Substitutions in a nanobody directed at a bacterial anti-sigma factor antagonist

Our target is a bacterial anti-sigma factor antagonist, or possibly one domain of it: MQTLLIRPRKTQLETTAILQPQGSLTNNSVTWFIHQVNAAVMSEKHFSVVIDMNQVDSIDSAGLMAIVNAMKLAQRANKRFCLCSVPRSVSMILELTQLDGVLEIFESISELDSIFEIAA

Our starting binder is this nanobody: QVQLVETGGGSVQAGDSLTLSCAASERGAFDVLVGWYRQVPGKEREPVAALLWDGSITNYADSVEGRFTISRDNAKNTMYLRMSSLKPEDTAVYYCAAVAEGDSNRLHIYWGQGTQVTVSS

Predicted starting complex, target first:
């Protein structure tokens, strides 16, 4: 039985992809967001992905599905996935589905260092 | 405008089974996010089970896991909650809820009127 040499992975505990979608996350505008978030989740440059929703003013079913699908992709890739600055209308929907219990959500991007230091 | 109507509530004995149904007035009402909630008088409405667009279940409340099953039938435009091994603490008004786009293409949460379930010891 041979011990495999494990290639060192890049230390990523403090390397975070931050995506800041602006305006609408709707069927007409969500394609750019989907592309960016999938690339961030699959990239070996990042251990974690944060979606800062501070500049999101509306969301439809396509936008909500994109966020949840990205969370599921991150889980399969063993990466941390977080939301912050979630608009109240969106947070109410997450509560309905109990996704607020499985998504890591914090108030604002300014809390990022504190939150990831605890998780590290 | 989506309207949701629950049926199937009633009075049963502990250990019995009951299936709740939720019919929607509009096609596609259950295509995004759907769930069941319950409320005991004097307490806040609590989540019971929720179902995503791809058929996966996001969570069951700890108190009902293994006993309750959420499902939907898109051909009948109906969502279900199958409840087995009922306990007196399951006594509540049960509400179905759906997330769907309204007339303005914005997401809206639609609630049913509720159906009473009463479980006697």
């Amino acid at each position: 039985m041979q011990t495999l040499l494990i290639r060192p992975r890049k230390t990523q505990l403090e390397t975070t992809a931050i995506l800041q979608p602006q305006g609408s996350l709707t069927n007409n505008s969500v394609t750019w967001f989907i592309h960016q978030v999938n690339a961030a989740v699959m990239s070996e440059k990042h251990f974690s992905v944060v979606i800062d929703m501070n500049q999101v003013d509306s969301i439809d079913s396509a936008g909500l599905m994109a966020i949840v699908n990205a969370m599921k992709l991150a889980q399969r890739a063993n990466k941390r996935f977080c939301l912050c600055s979630v608009p109240r209308s969106v947070s109410m929907i997450l509560e309905l589905t109990q996704l607020d219990g499985v998504l890591e959500i914090f108030e604002s991007i300014s809390e990022l260092d504190s939150i990831f230091e605890i998780a590290a | 405008q989506v309207q949701l109507v629950e049926t199937g509530g009633g009075s049963v004995q502990a250990g019995d089974s009951l299936t709740l149904s939720c019919a929607a007035s509009e096609r596609g009402a259950f295509d995004v996010l759907v769930g069941w909630y319950r409320q005991v008088p004097g307490k806040e409405r609590e989540p019971v089970a929720a179902l995503l667009w791809d058929g996966s279940i996001t969570n069951y409340a700890d108190s009902v896991e293994g006993r309750f099953t959420i499902s939907r039938d898109n051909a009948k435009n109906t969502m279900y909650l199958r409840m087995s091994s009922l306990k007196p603490e399951d006594t509540a008004v049960y509400y179905c809820a759906a997330v769907a786009e309204g007339d303005s293409n914005r997401l809206h949460i639609y609630w049913g009127q509720g159906t009473q379930v009463t479980v006697s010891s």

The site is largely helical. One stretch of the target presents Ser61, Leu64, Met65, Val68, Asn69 and Lys72, and another presents Ile93, Leu96, Thr97 and Leu99. Loops contribute Gln98 and the run from Asp57 to Asp60. So picture a mostly hydrophobic surface, with a negative charge at Asp60 and a positive one at Lys72.

The nanobody's CDR2 loop lies toward Lys72, its CDR3 toward Asp60 and Ile93, and its CDR1 against both helical stretches, while its framework meets Leu96 and Gln98. Numbering is sequential along each chain and follows no antibody scheme. Every structure and binding effect we discuss is computed, and none has been measured at the bench. Each variant is built on the best design so far, which we call the parent, and is compared with it.

1. For binding to the target, Leu107Phe is predicted to be detrimental. In the parent, this CDR3 leucine nestles among target residues Ile59, Asp60, Ser61, Leu64 and Ile93. With phenylalanine, the binder has no reliable placement, so we cannot inspect new contacts. Both side chains are hydrophobic, which suggests that the larger, flat ring is a poor match in shape.

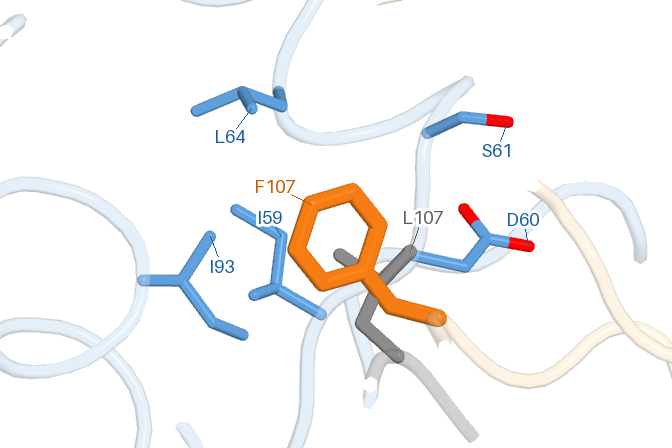
Leu107Phe is shown with the old side chain in gray, the new one in orange, and target Ile59, Asp60, Ser61, Leu64 and Ile93 in blue. Dashes in these pictures mark polar contacts in a single prediction; a bond that most other predictions lack is treated as absent in the text.

2. Ala98Leu together with Leu107Phe is likely a setback for predicted binding. The binder's Ala98, in CDR3, has no lasting contact with the target, and the double variant finds no dependable docking position. The added leucine does not rescue the phenylalanine, though we cannot say what it would do alone.

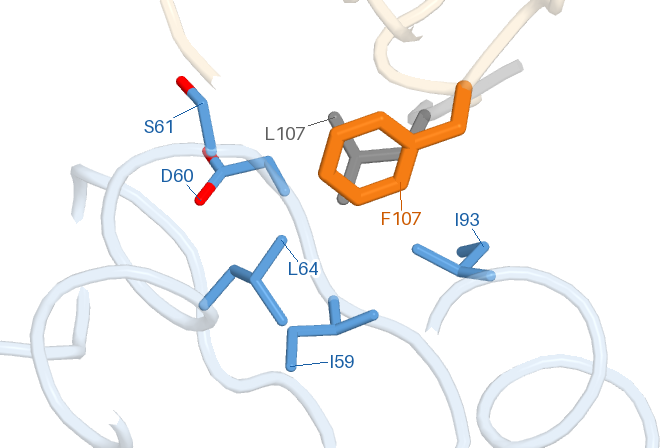
Leu107Phe appears among target Ile59, Asp60, Ser61, Leu64 and Ile93.

3. It seems from the predictions that the Trp53Leu variant binds less strongly than the parent. This CDR2 tryptophan rests on Met65 and Val68 of the target, and with leucine the arrangement becomes uncertain. A broad indole ring can plausibly cover this face of the helix in a way that a smaller aliphatic group cannot.

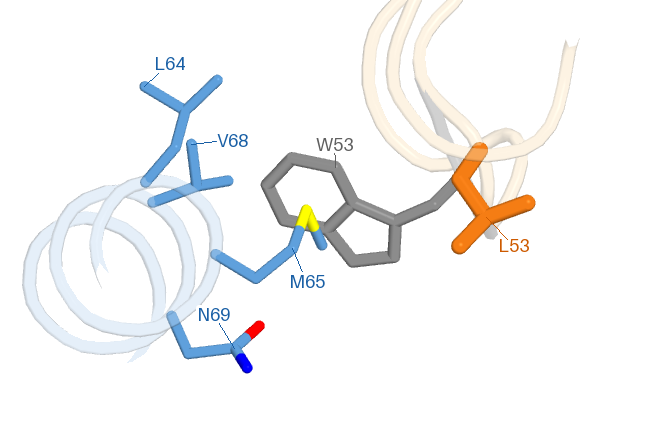
Trp53Leu is drawn beside target Leu64, Met65, Val68 and Asn69.

4. Relative to the parent, Asp54Phe weakens the modelled association. Asp54, also in CDR2, forms a salt bridge with the target's Lys72. Phenylalanine removes the negative charge and puts a bulky ring in its place. That is a likely cost, although the variant's geometry is too doubtful to confirm it.

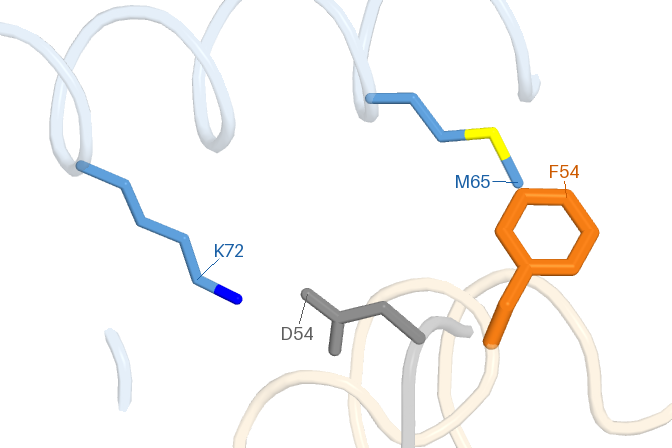
Asp54Phe is laid onto the parent's pose, near target Met65 and Lys72.

5. With Asp54Glu in place, the binder is predicted to underperform the parent. Glutamate keeps the charge that pairs with target Lys72 and adds just one methylene, yet no well-defined complex emerges. We can infer that the reach of the carboxylate matters as well as its charge.

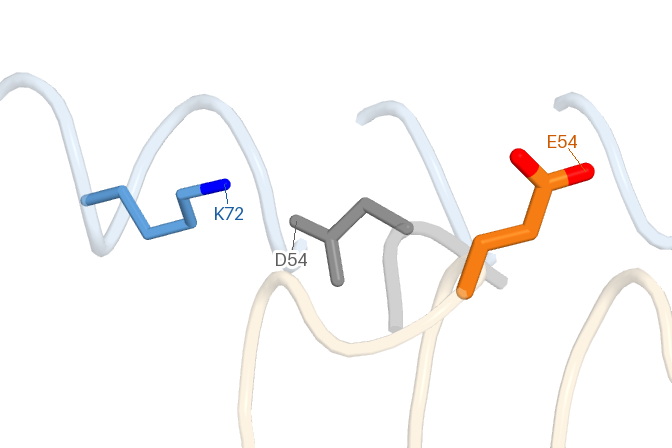
Asp54Glu is shown with target Lys72.

6. The Leu33Ile variant is computed to form a tighter complex than the parent. Leucine at this CDR1 position touches target Leu64 and Thr97, whereas isoleucine keeps only Thr97, so the contacts do not explain the gain. Perhaps branching close to the backbone helps steady the loop. This variant becomes our parent.

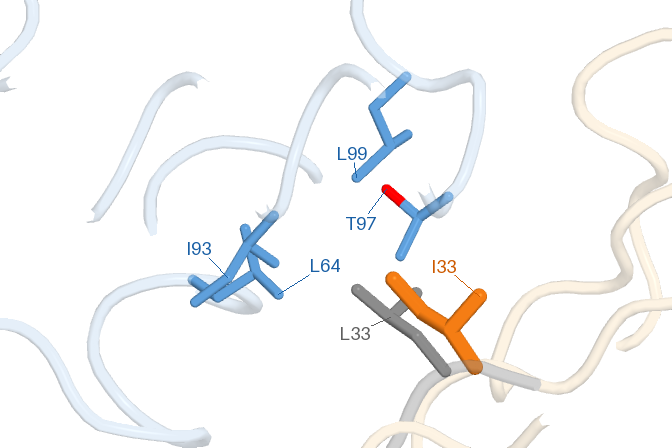
Leu33Ile appears with target Leu64, Ile93, Thr97 and Leu99.

7. For predicted binding, Leu52Val combined with Asn105Ile is strongly detrimental. In the parent, Leu52 of CDR2 leans on target Leu99, while Asn105 of CDR3 only grazes target Asp60. The variant cannot be placed with confidence. Shortening the leucine could loosen the packing, and isoleucine could be unwelcome near a charged group, but we cannot separate these effects.

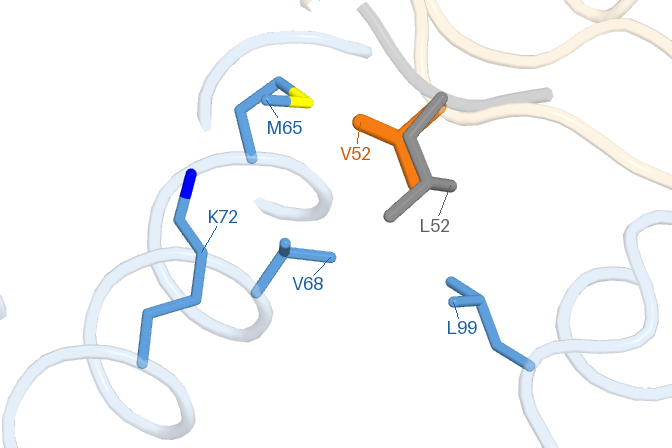
Leu52Val is drawn with target Met65, Val68, Lys72 and Leu99.

8. Asp103Glu is likely a wash, going by the predictions. Neither acid at this CDR3 position makes a persistent contact with the target, which may be why the extra length matters so little. Elsewhere, the binder's Trp53 picks up packing against target Leu64, without a net benefit. We keep the parent, with its aspartate.

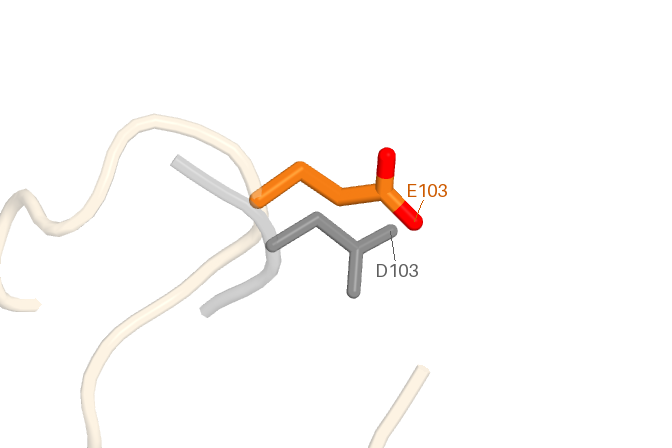
Asp103Glu is shown with no target residue close enough to draw.

9. It seems that the Asp54Ala variant, as modelled, binds far less strongly than the parent. Alanine cannot form the salt bridge to target Lys72, and the binder's position is again unresolved. Because alanine is small, crowding is an unlikely cause. Taken with phenylalanine and glutamate, it points to a need for a short acidic side chain.

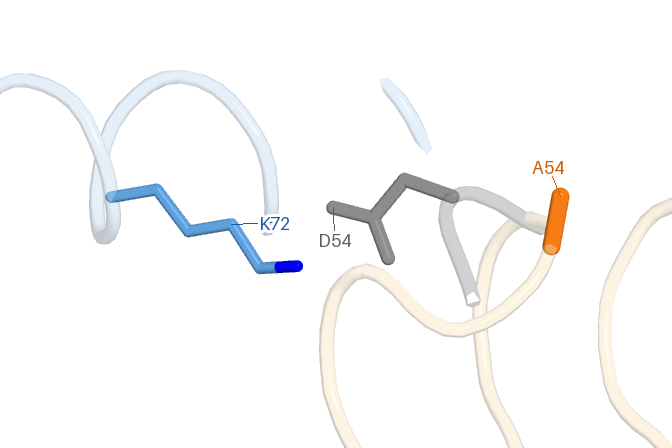
Asp54Ala is overlaid on the parent's pose, beside target Lys72.

10. Relative to the parent, Leu52Glu with Leu107Ile greatly weakens the predicted association. The first substitution puts a charge where the binder met target Leu99. The second moves the branch point of a side chain fitted against target Asp60, Ser61, Leu64 and Ile93. Either could disturb the packing, and we have no trustworthy structure to help us tell which.

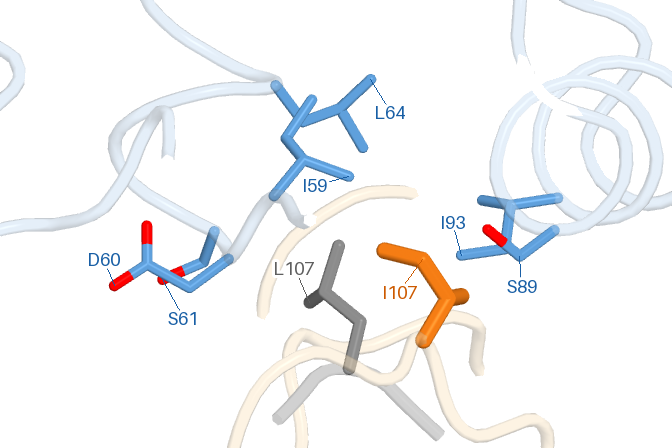
Leu107Ile is laid onto the parent's pose, among target Ile59, Asp60, Ser61, Leu64, Ser89 and Ile93.

11. With Ile33Met in place, the binder is expected to underperform the parent. Isoleucine sits against target Thr97, while the methionine variant settles into no clear binding mode. Methionine is hydrophobic too, but longer and more flexible, so this position may prefer a compact, branched shape.

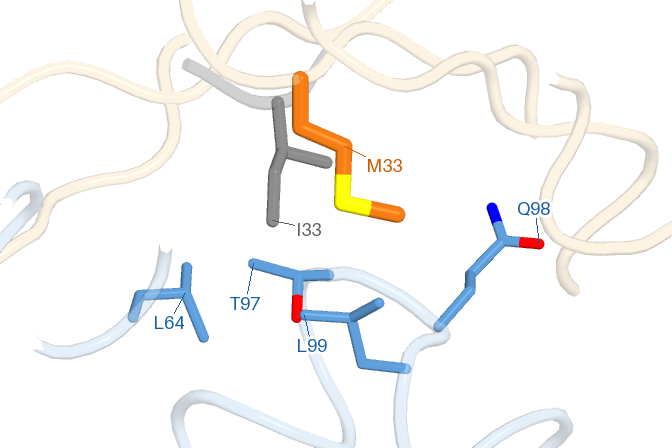
Ile33Met appears beside target Leu64, Thr97, Gln98 and Leu99.

12. The Glu101Tyr variant is computed to form a much looser complex than the parent. Glu101, in CDR3, hydrogen-bonds to the side chain and backbone of target Ser61, despite lying against the like charge of target Asp60. Tyrosine would remove that repulsion, yet it gives no convincing pose. Presumably the carboxylate's hydrogen bonds are worth more, or the ring is too large.

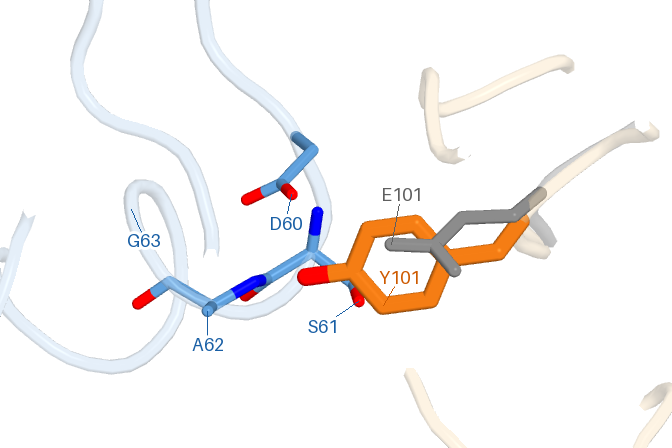
Glu101Tyr is overlaid on the parent's pose, with target Asp60, Ser61, Ala62 and Gly63.

13. For binding to the target, Asn105Gly plus Ile109Leu is predicted to be beneficial. Both lie in CDR3. Glycine brushes target Asp60 just as asparagine did, and Leu109 stays on target Leu96 while giving up Ile93. The binder's Trp53 also gains contact with target Asn69. The loops may settle more comfortably, but neither substitution can take the credit alone. We carry both forward.

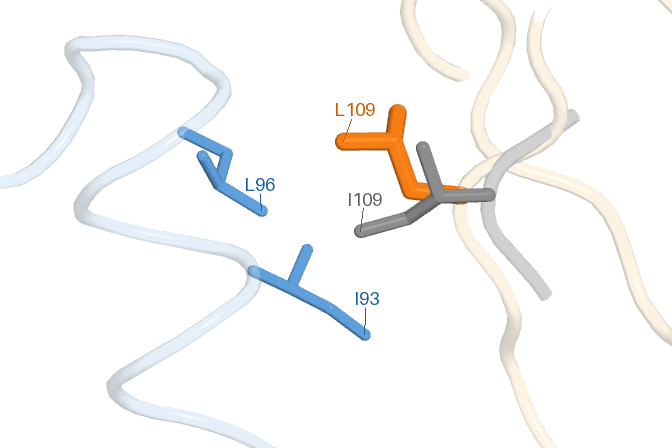
Ile109Leu is drawn with target Ile93 and Leu96.

14. Glu101Asp is likely an improvement in predicted binding. Aspartate preserves the hydrogen bonds to target Ser61 and remains close to Asp60. What changes is nearby: the binder's Arg106 now meets target Ser58, and its Leu107 forms a backbone-to-backbone hydrogen bond with target Ile59. The shorter acid may draw CDR3 closer to that target loop. This is our new parent.

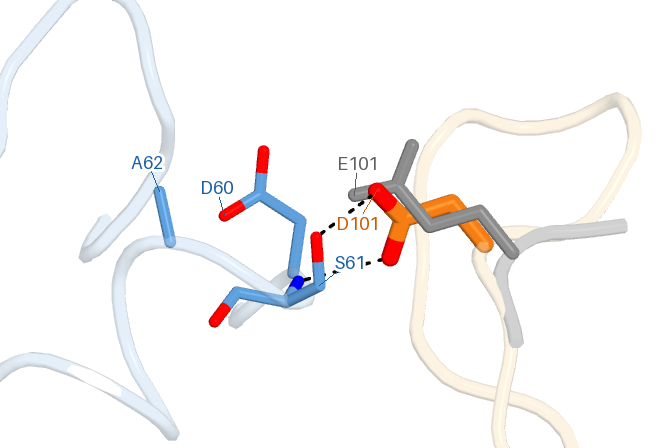
Glu101Asp is shown beside target Asp60, Ser61 and Ala62.

15. It seems from the predictions that the Leu107Arg variant binds far more weakly than the parent. Leucine lies against target Asp60, Ser61, Leu64 and Ile93, with its backbone bonded to Ile59. You might expect arginine to pair with Asp60, but no reliable complex results. A long, charged side chain probably fits badly against the hydrophobic Leu64 and Ile93.

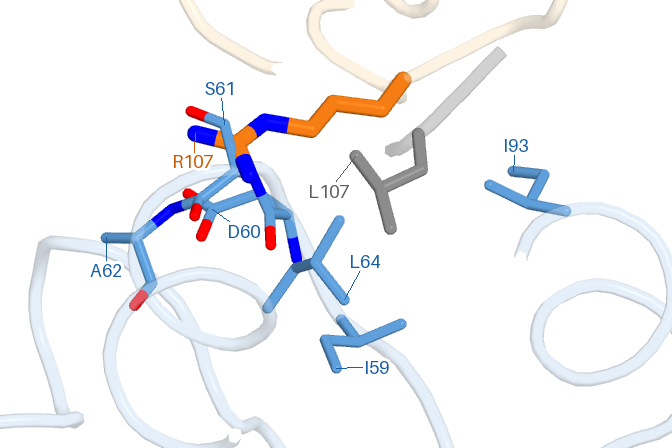
Leu107Arg is laid onto the parent's pose, among target Ile59, Asp60, Ser61, Ala62, Leu64 and Ile93.

16. Relative to the parent, Trp53Ile with Arg106Ser sharply weakens the modelled association. Tryptophan covers target Met65 and Val68 and hydrogen-bonds to Asn69, whereas isoleucine holds no steady contact. Arginine rests on target Ser58, whereas serine only skims Ser58, Ile59 and Asp60. The binder's Leu52 also shifts from target Leu99 to Met65. Harm from losing the indole would agree with Trp53Leu, but the serine may contribute too.

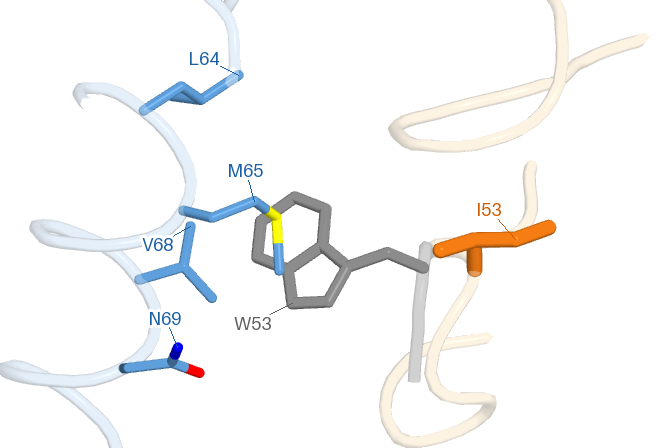
Trp53Ile appears with target Leu64, Met65, Val68 and Asn69.

17. With Ile33Gln in place, the binder is predicted to fall far short of the parent. Glutamine still touches target Thr97 and even adds a hydrogen bond to its backbone, while the binder's Tyr37 and Ala50 gain contacts with target Gln98. But binder Trp53 loses its hydrogen bond to target Asn69, and binder Val99 and Asp101 stop packing against target Ile93 and Asp60, respectively. The longer, polar side chain may gain its bond by shifting the rest of the interface.

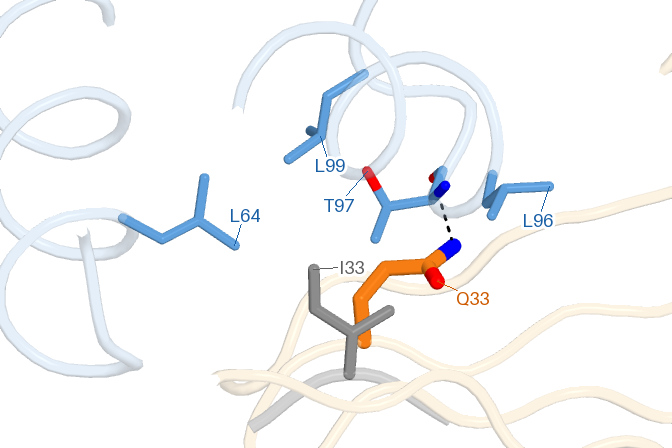
Ile33Gln is drawn beside target Leu64, Leu96, Thr97 and Leu99.

18. The Asp101Ala variant is computed to form a far weaker complex than the parent. Alanine scarcely reaches target Ser61, and the hydrogen bonds there vanish. The binder also loses Leu107's backbone bond to target Ile59, Arg106's contact with target Ser58 and Leu52's with target Leu99. Aspartate appears to anchor its surroundings, which outweighs any relief from removing a charge near target Asp60.

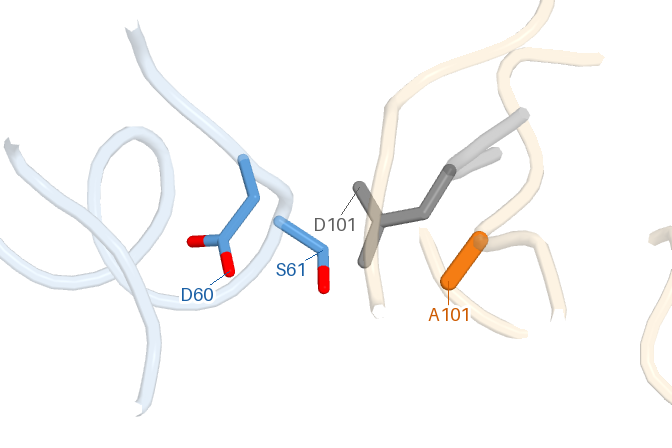
Asp101Ala is shown with target Asp60 and Ser61.

Our best design overall is variant 14, which carries Leu33Ile, Glu101Asp, Asn105Gly and Ile109Leu. It is predicted to bind far better than the starting nanobody, with moderate confidence in the modelled interface.

Here is its sequence: QVQLVETGGGSVQAGDSLTLSCAASERGAFDVIVGWYRQVPGKEREPVAALLWDGSITNYADSVEGRFTISRDNAKNTMYLRMSSLKPEDTAVYYCAAVADGDSGRLHLYWGQGTQVTVSS

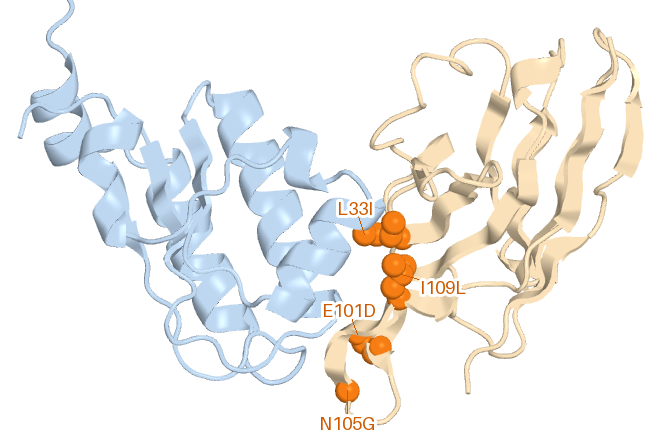
The whole final complex shows the target in pale blue and the binder in pale orange, with side chains that differ from the start as orange spheres.

So what does this target want from a binder? The predictions favor hydrophobic packing flanked by short acids: Asp54 to pair with target Lys72, and Asp101 to hydrogen-bond with target Ser61. For the packing, they favor the broad ring of Trp53 over target Met65 and Val68, Leu107 against target Leu64 and Ile93, and a compact, branched Ile33 on target Thr97. The binder's Gly105 and Leu109 are favored as a pair. Its Leu52 and Arg106 make contacts but are never varied alone, and its Val32, Tyr37, Pro47, Ser56, Thr58 and Val99 line the interface untested.

The predictions argue against removing or lengthening either anchoring acid, shrinking the ring at binder position 53, putting a ring or a positive charge at 107, or using a long, flexible side chain at 33. At these positions, they favor matching the length and shape of a side chain as closely as its charge or hydrophobicity.